Interviewer: The target is a mobile element protein from Betaproteobacteria.

Target sequence: MNCTAVGVDIAKHVFQVHYIDQETGEIVNKPIKRAQFLEHFANRARCLIGMEACGGAHHWARQLVKMGHEVRLIPAEFAKAFNIRNKNDAADARAIWLAVQQPGK

Starting minibinder: SLYSKEAIRLMKRLSDDQREAVLDIMVLEMAKRPGMDEAGFKKFTKATIRVIKAALRGRPKAELREMMRELLQ

Structure prediction before any mutation:
Amino acid sequence: MNCTAVGVDIAKHVFQVHYIDQETGEIVNKPIKRAQFLEHFANRARCLIGMEACGGAHHWARQLVKMGHEVRLIPAEFAKAFNIRNKNDAADARAIWLAVQQPGK
Amino acid sequence: SLYSKEAIRLMKRLSDDQREAVLDIMVLEMAKRPGMDEAGFKKFTKATIRVIKAALRGRPKAELREMMRELLQ
């Protein structure tokens, strides 16, 4: 069973994902086009997926849950505290990955 | 929330370089500990707060990393 935590930064055209590849131990931090986002998760083992609780996140969360993934919406204040101001999508996804590790809801 | 208001306030006081160093350490140490339970996460949070305070006092990244590792053993 390949269960991993994934931080997802939702954006208009490109989503950024951050996770640790469980087979290699390497950090993966890469963009995924909006159109391919659900396909990226459709063929992989159940993940714990974090996303910032903002406009649009609920839609994506519902789709990912239907695929069998667990999704947690991260309060914006918490995610922002662990983000480096005005850096980039990679830093945002990293911060969300840290936040999703929190046990419980 | 599982991260305390104290940790959030302290993170905001760090310089950009200090914050990046602390975040790098947190990512590396959290990657070693997948699926932490509530007790483990509380321990992680306490260690993080101590490391942030040391960073505010100007300790270099290498010392912060060692401090975090020792606090989590």

Designer: Every structure and binding effect here is computed, not measured.

Interviewer: The first swap is F41L. The binder's Phe41, in helix 3, rests against the target's Gln101, Gln102 and Pro103. Could it boost binding?

Designer: Yes, it is predicted to, and it becomes the incumbent. Leu41 keeps only Pro103, and the binder shifts, losing salt bridges to the target's Arg94 while its Ser4 gains a backbone hydrogen bond with Gln102. The benefit may come from this repositioning.

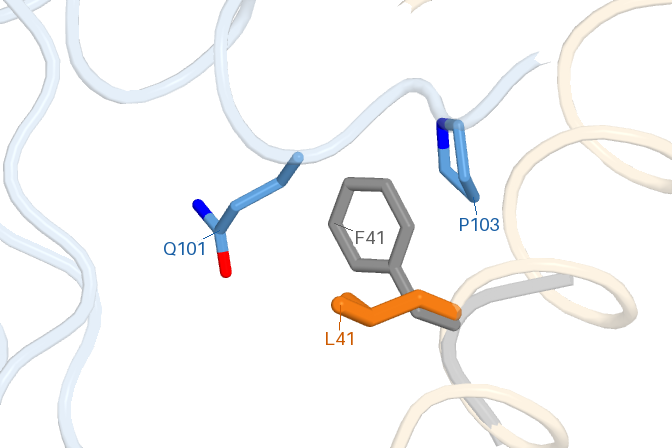
F41L near the target's Gln101 and Pro103, with the old side chain gray, the new one orange and target residues blue. Only one of the repeated predictions is pictured each time, with dashes for its possible hydrogen bonds; only those that persist from model to model count as bonds in the text.

Interviewer: The binder's loop residue Met36 only grazes the target's Asn2. Is M36G a weaker or stronger partner?

Designer: Stronger, by prediction, so it is the new incumbent. Gly36 forms a backbone hydrogen bond with the target's Cys3. Glycine's flexibility probably lets the loop come close enough.

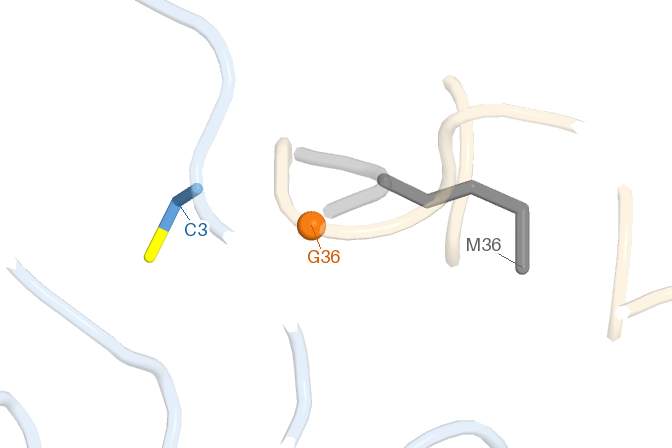
M36G beside the target's Cys3.

Interviewer: The binder's Ala31, in helix 2, touches the target's Ile20 and Ile27, while its Leu41 now meets Gln101 and Pro103. With A31K/L41W, does it hold on differently?

Designer: Yes, its predicted hold is far weaker. Lys31 keeps Ile20 and hydrogen-bonds to the target's Gly25 backbone, and Trp41 adds Gln102. But the binder moves, breaking its Ser4 backbone bond. This variant alone can't apportion the blame.

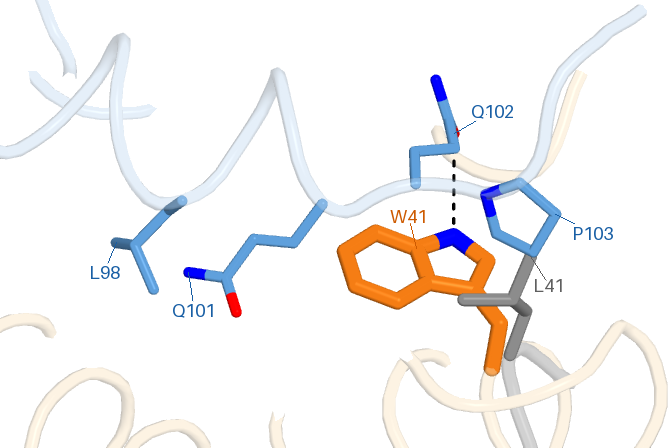
L41W from A31K/L41W, with the target's Leu98, Gln101, Gln102 and Pro103.

Interviewer: Is L41W alone, at that same contact with the target's Gln101 and Pro103, worth synthesizing for tighter binding?

Designer: No, it is expected to bind far worse. Trp41 again reaches Gln102, the pose again shifts, and the binder's Ser4 again loses its bond. The double ring seems too bulky to sit here without displacing the binder.

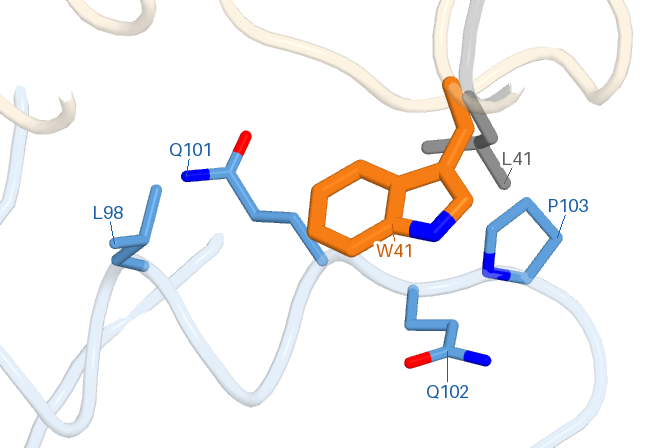
L41W among the target's Leu98, Gln101, Gln102 and Pro103.

Interviewer: The binder's Arg19, in helix 2, hydrogen-bonds to the target's Asn83 backbone. Is R19K a better binder than the incumbent?

Designer: No, a far poorer one in the prediction. Lys19 bonds to the backbones of Ala81 and Asn83 and touches Ile84, although the binder's Asp16 stops packing against the target's Arg85. These contacts don't explain so large a drop.

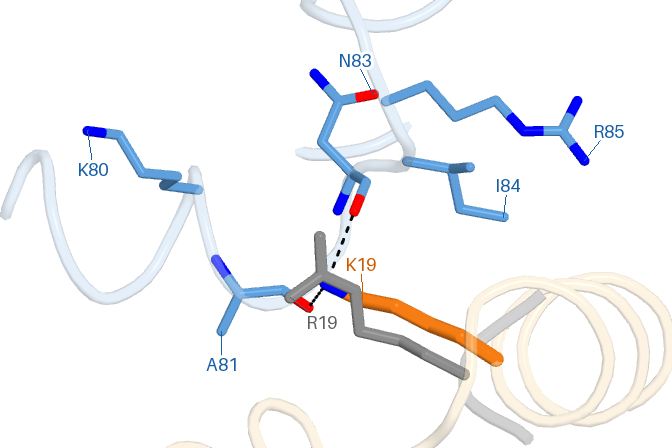
R19K near the target's Ala81, Asn83 and Ile84.

Interviewer: The binder's Tyr3, in the opening loop, lies against the target's Pro75 and Phe78. Is Y3F predicted to be an improvement?

Designer: No, a large step backward, with no reliable placement of the binder. Only a hydroxyl is removed, which suggests it matters, though the incumbent's contacts don't show why.

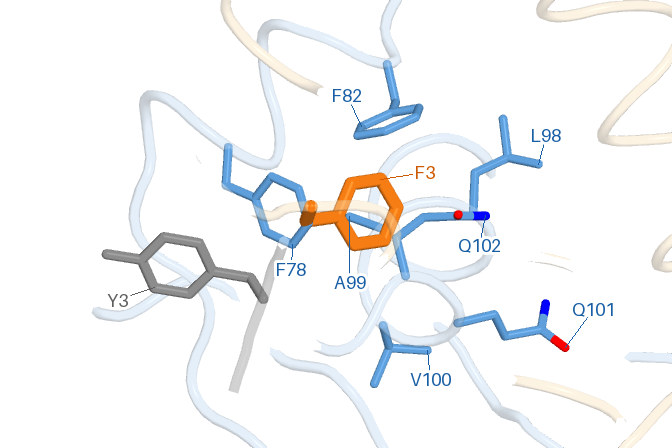
Y3F near the target's Phe78, Ala99 and Gln102.

Interviewer: Could A31K by itself boost binding, where the binder's alanine meets the target's Ile20 and Ile27?

Designer: No, it is predicted to reduce binding. Lys31 still touches both, but the binder's Phe44 and Thr48 lose the target's Gln101 and Gln102, respectively. A long, charged side chain probably suits this greasy patch less well than alanine.

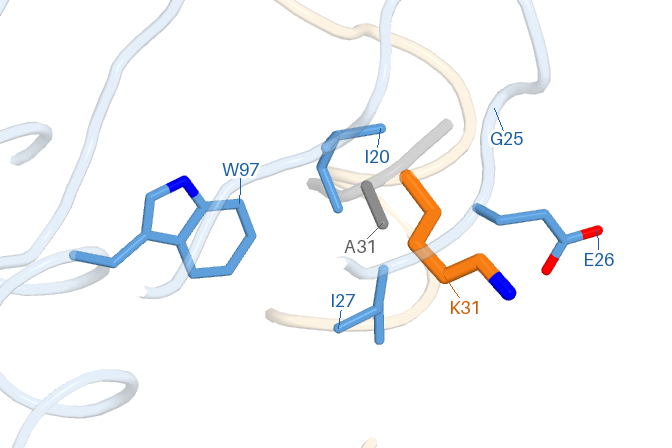
A31K beside the target's Ile20 and Ile27.

Interviewer: The binder's Pro34, in a loop, just brushes the target's Asn2. Is P34L a weaker or stronger partner?

Designer: Far weaker, it appears from the model, which finds no dependable pose. Proline restricts the backbone, so its job may be to shape the loop.

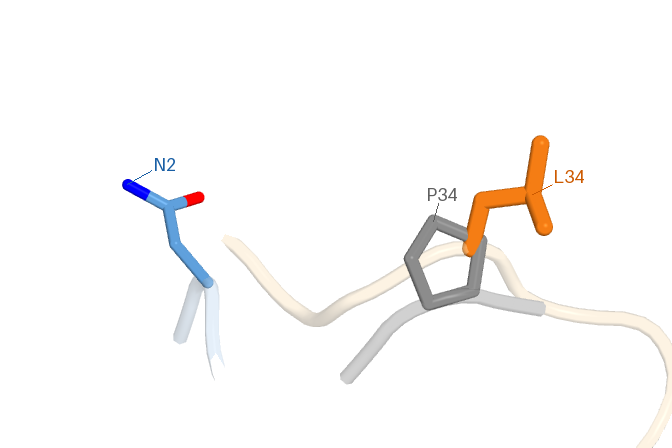
P34L near the target's Asn2.

Interviewer: The binder's Gly35 skims the target's Cys3 and Gln101, and its Leu41 sits on Gln101 and Pro103. Does G35N/L41K change its hold?

Designer: Yes, the predicted hold falls sharply, and the pose is uncertain. Asparagine may constrain the loop, or lysine may bring charge to a packing site; the effects can't be separated.

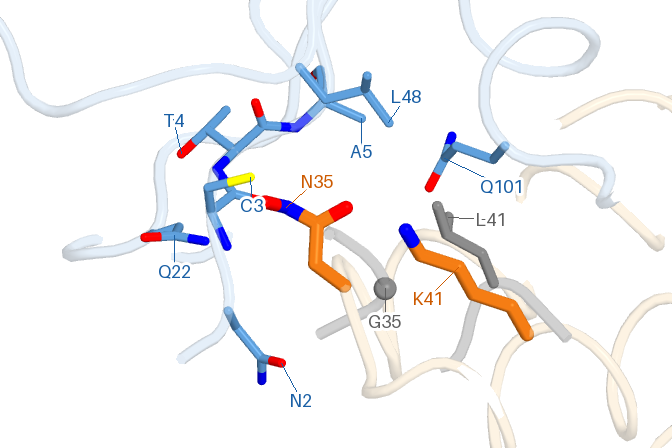
G35N/L41K with the target's Cys3, Leu48 and Gln101.

Interviewer: The binder's Gly36 has that backbone bond to the target's Cys3. Is G36N worth making?

Designer: No, it is expected to bind far worse. Asn36 loses the bond and only grazes the target's Ala5. Both methionine and asparagine trail glycine, so this spot probably favors having no side chain.

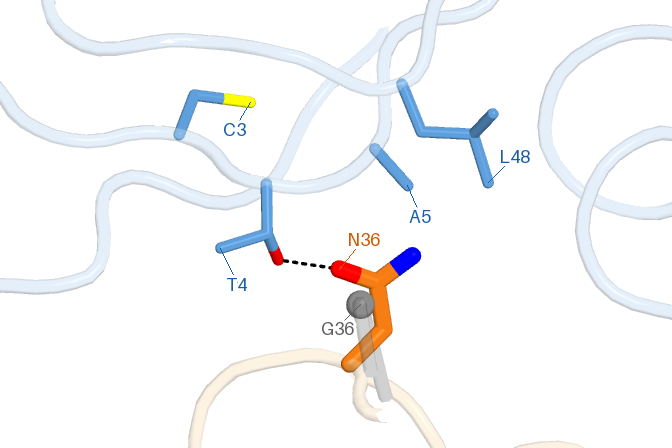
G36N near the target's Cys3 and Ala5.

Interviewer: The binder's Tyr3 contacts the target's Pro75 and Phe78, and its Ile8, in helix 1, contacts Phe78 and Ala81. Does Y3F/I8L bind better than the incumbent?

Designer: No, it is modelled as far poorer, without a trustworthy pose. Y3F does that alone, so we learn little about leucine at position 8.

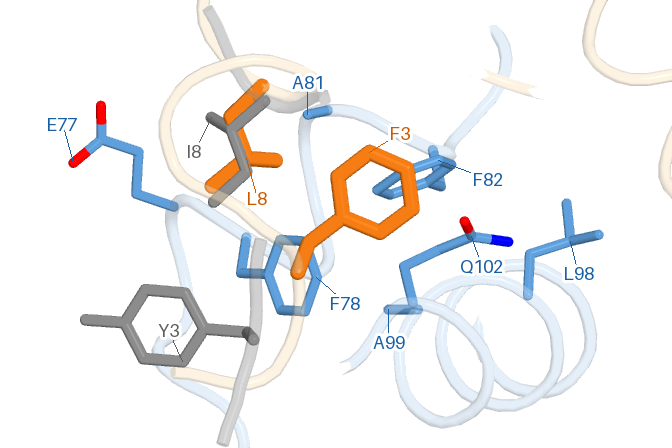
Y3F/I8L with the target's Phe78, Ala81 and Phe82.

Interviewer: The binder's Leu23, in helix 2, nestles against the target's Phe82, Asn83 and Ile84. Is L23F a predicted improvement?

Designer: No, a large step backward, and the binder can't be placed with confidence. The rigid ring may be too big for the space leucine fills.

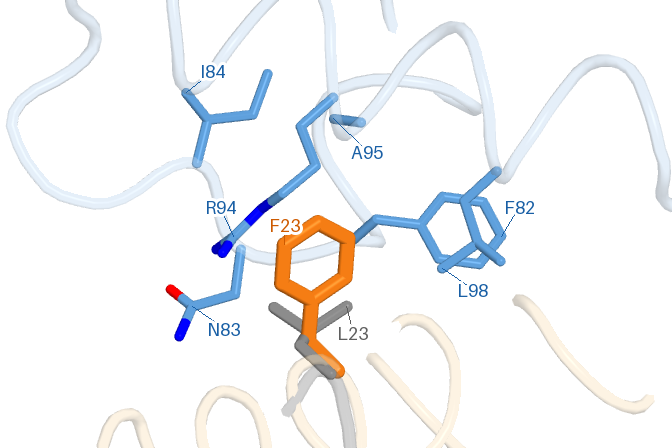
L23F among the target's Phe82, Asn83, Ile84 and Leu98.

Interviewer: Could L23P, replacing the same leucine on the target's Phe82, Asn83 and Ile84, boost binding?

Designer: No, the prediction is reduced binding, though less severely than with phenylalanine. Pro23 makes only glancing contact with the target's Phe82, Arg94 and Leu98, and the binder's Asp16 loses its salt bridge to Arg85. Proline probably underfills the site and strains the helix.

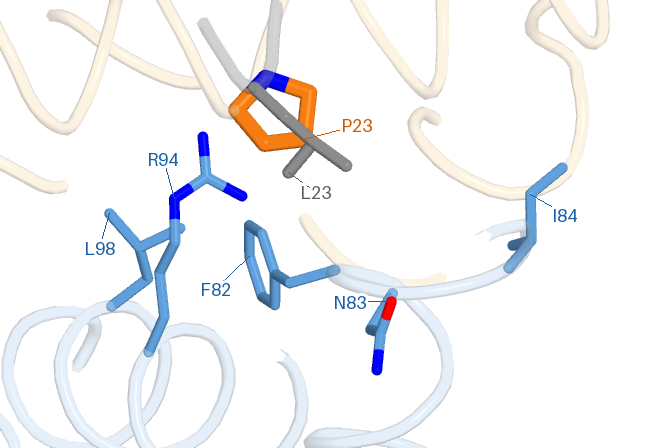
L23P near the target's Phe82, Arg94 and Leu98.

Interviewer: The binder's Thr45, in helix 3, hydrogen-bonds to the target's Gln102. Is T45I a weaker or stronger partner?

Designer: Far weaker in the model, with no convincing pose. Isoleucine keeps threonine's branching but replaces its hydroxyl with hydrocarbon, which likely suits this polar neighbor badly.

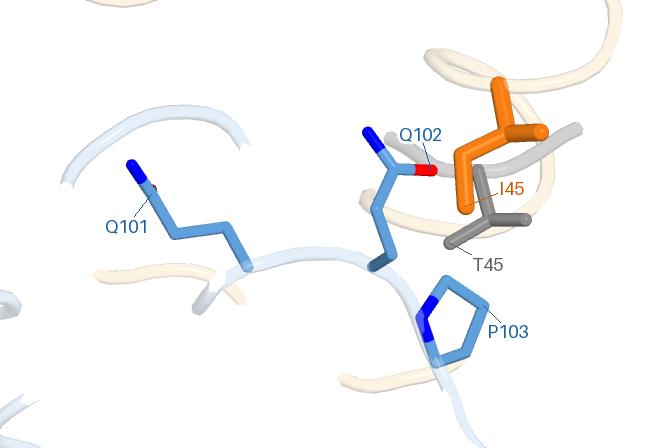
T45I beside the target's Gln101, Gln102 and Pro103.

Interviewer: The binder's Met26, in helix 2, presses on the target's Phe82 and Leu98. Does M26I hold on differently?

Designer: Yes, its predicted hold is far weaker and its placement unreliable. Both residues are hydrophobic, so shape is the likely issue: methionine is long and flexible, whereas isoleucine branches close to the backbone.

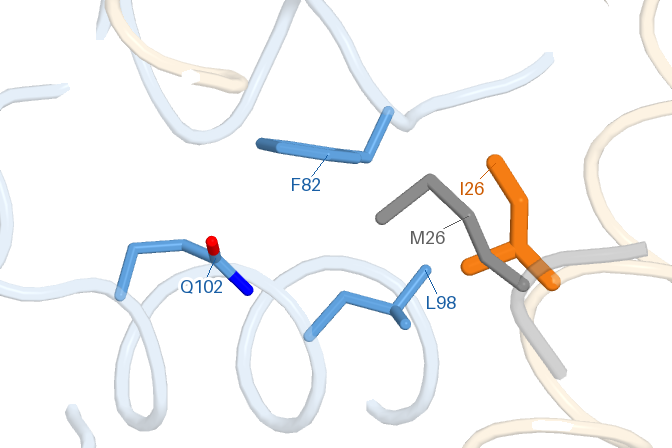
M26I near the target's Phe82 and Leu98.

Interviewer: The binder's Leu2 touches the target's Arg72, and its Leu41 touches Gln101 and Pro103. Is L2Y/L41Y worth synthesizing?

Designer: Yes, it is predicted to bind better and becomes the incumbent. Tyr2 keeps Arg72, adds the target's Pro103, and hydrogen-bonds to the backbones of Val100 and Gly104. Tyr41 keeps leucine's partners, adds the target's Leu48, and bonds to the Cys3 backbone. Its hydroxyl may offer an anchor that phenylalanine and tryptophan lack, but neither swap can claim the gain alone.

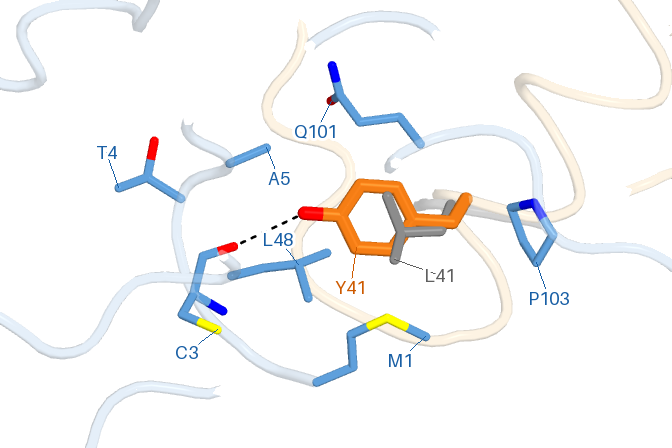
L41Y from L2Y/L41Y, with the target's Cys3, Leu48, Gln101 and Pro103.

Interviewer: The binder's Met11, in helix 1, covers the target's Ala81 and Phe82, while its Arg19 now only brushes Ala81 and Asn83. Is M11L/R19Q a better binder than the incumbent?

Designer: No, it is computed to be far poorer. Leu11 keeps the same partners and Gln19 touches the target's Ile84. The binder's Asp16 loses its salt bridge to Arg85, though its Asp17 and Glu20 take over. The contacts don't settle the cause, or which swap is responsible.

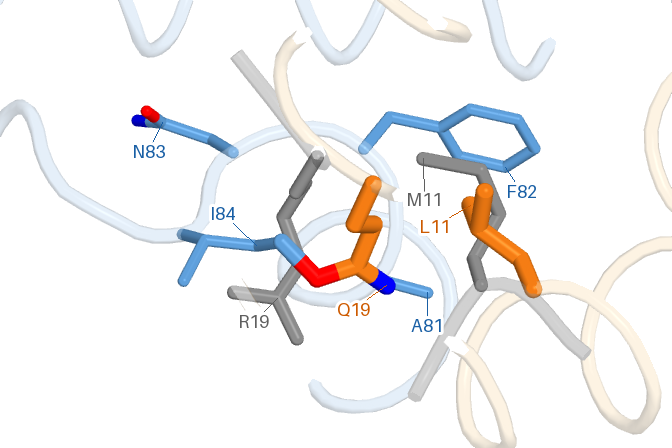
M11L/R19Q with the target's Ala81, Phe82, Asn83 and Ile84.

Interviewer: The binder's Arg19 is only lightly on the target's Ala81 and Asn83, and its Lys42, in helix 3, grazes Pro103, Gly104 and Lys105. Is R19K/K42A a predicted improvement?

Designer: Yes, an improvement, and it is carried forward. Lys19 hydrogen-bonds to the backbones of the target's Lys80, Ala81 and Asn83 and touches Ile84, while Ala42 just brushes Pro103. Lysine's charge may suit the carbonyls at that helix end, and removing Lys42 may ease repulsion from the target's Lys105. Yet R19K alone fared far worse in an earlier design, so the gain could depend on K42A or on the tyrosines added since.

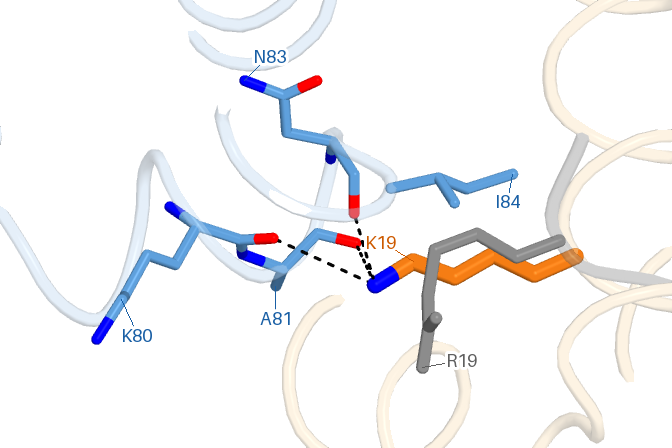
R19K from R19K/K42A, with the target's Lys80, Ala81, Asn83 and Ile84.

Interviewer: The binder's Thr48, in helix 3, both rests on and hydrogen-bonds to the target's Gln102. Could T48Y boost binding?

Designer: No, predicted binding drops sharply, and no credible pose emerges. Tyrosine has a hydroxyl too, but on a long ring that probably overshoots or crowds Gln102.

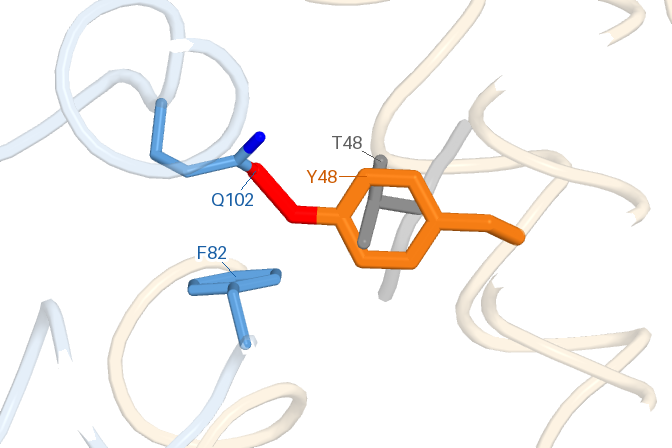
T48Y near the target's Phe82 and Gln102.

Interviewer: Which design comes out best overall?

Designer: The R19K/K42A variant, which has a confidently modelled interface and is predicted to bind far better than the start. Relative to that start, it carries L2Y/R19K/M36G/F41Y/K42A.

Its sequence is: SYYSKEAIRLMKRLSDDQKEAVLDIMVLEMAKRPGGDEAGYAKFTKATIRVIKAALRGRPKAELREMMRELLQ

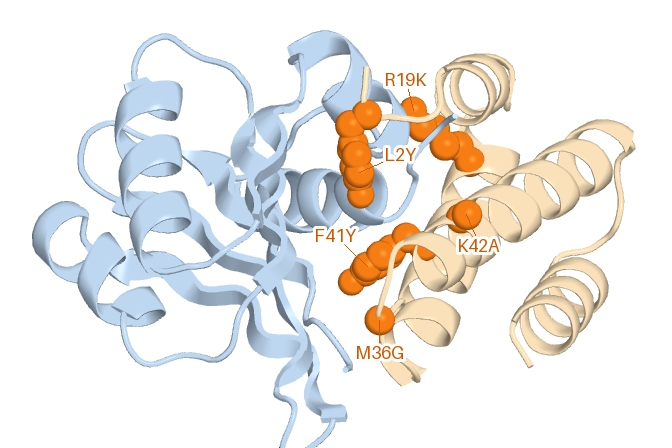
The final complex, with the target pale blue, the binder pale orange and side chains that differ from the start as orange spheres.

Interviewer: What does this target want from a binder?

Designer: The predictions favor closely fitted hydrophobic side chains over the target's Phe78, Ala81, Phe82, Ile84 and Leu98, supplied by the binder's Tyr3, Ile8, Met11, Leu23 and Met26. Shape appears to matter, with leucine preferred at 23 and flexible methionine at 26. Small Ala31 suits the target's Ile20 and Ile27.

They also favor hydrogen bonds to the target's backbone, from the binder's Tyr2, Tyr3, Ser4 and Tyr41, and from Lys19 in the final combination with Ala42. Beside the target's Gln102, they prefer short, polar threonines at binder positions 45 and 48. The binder loop near the target's Cys3 does best with Pro34 and Gly36.

They disfavor removing the hydroxyl at binder position 3 or 45, putting large rings at 23 or 48, and using tryptophan at 41, proline at 23, isoleucine at 26, lysine at 31 or a side chain at 36. Extra contacts alone are no guarantee of a better prediction, and a swap that scores poorly in one design may belong to a better combination in another.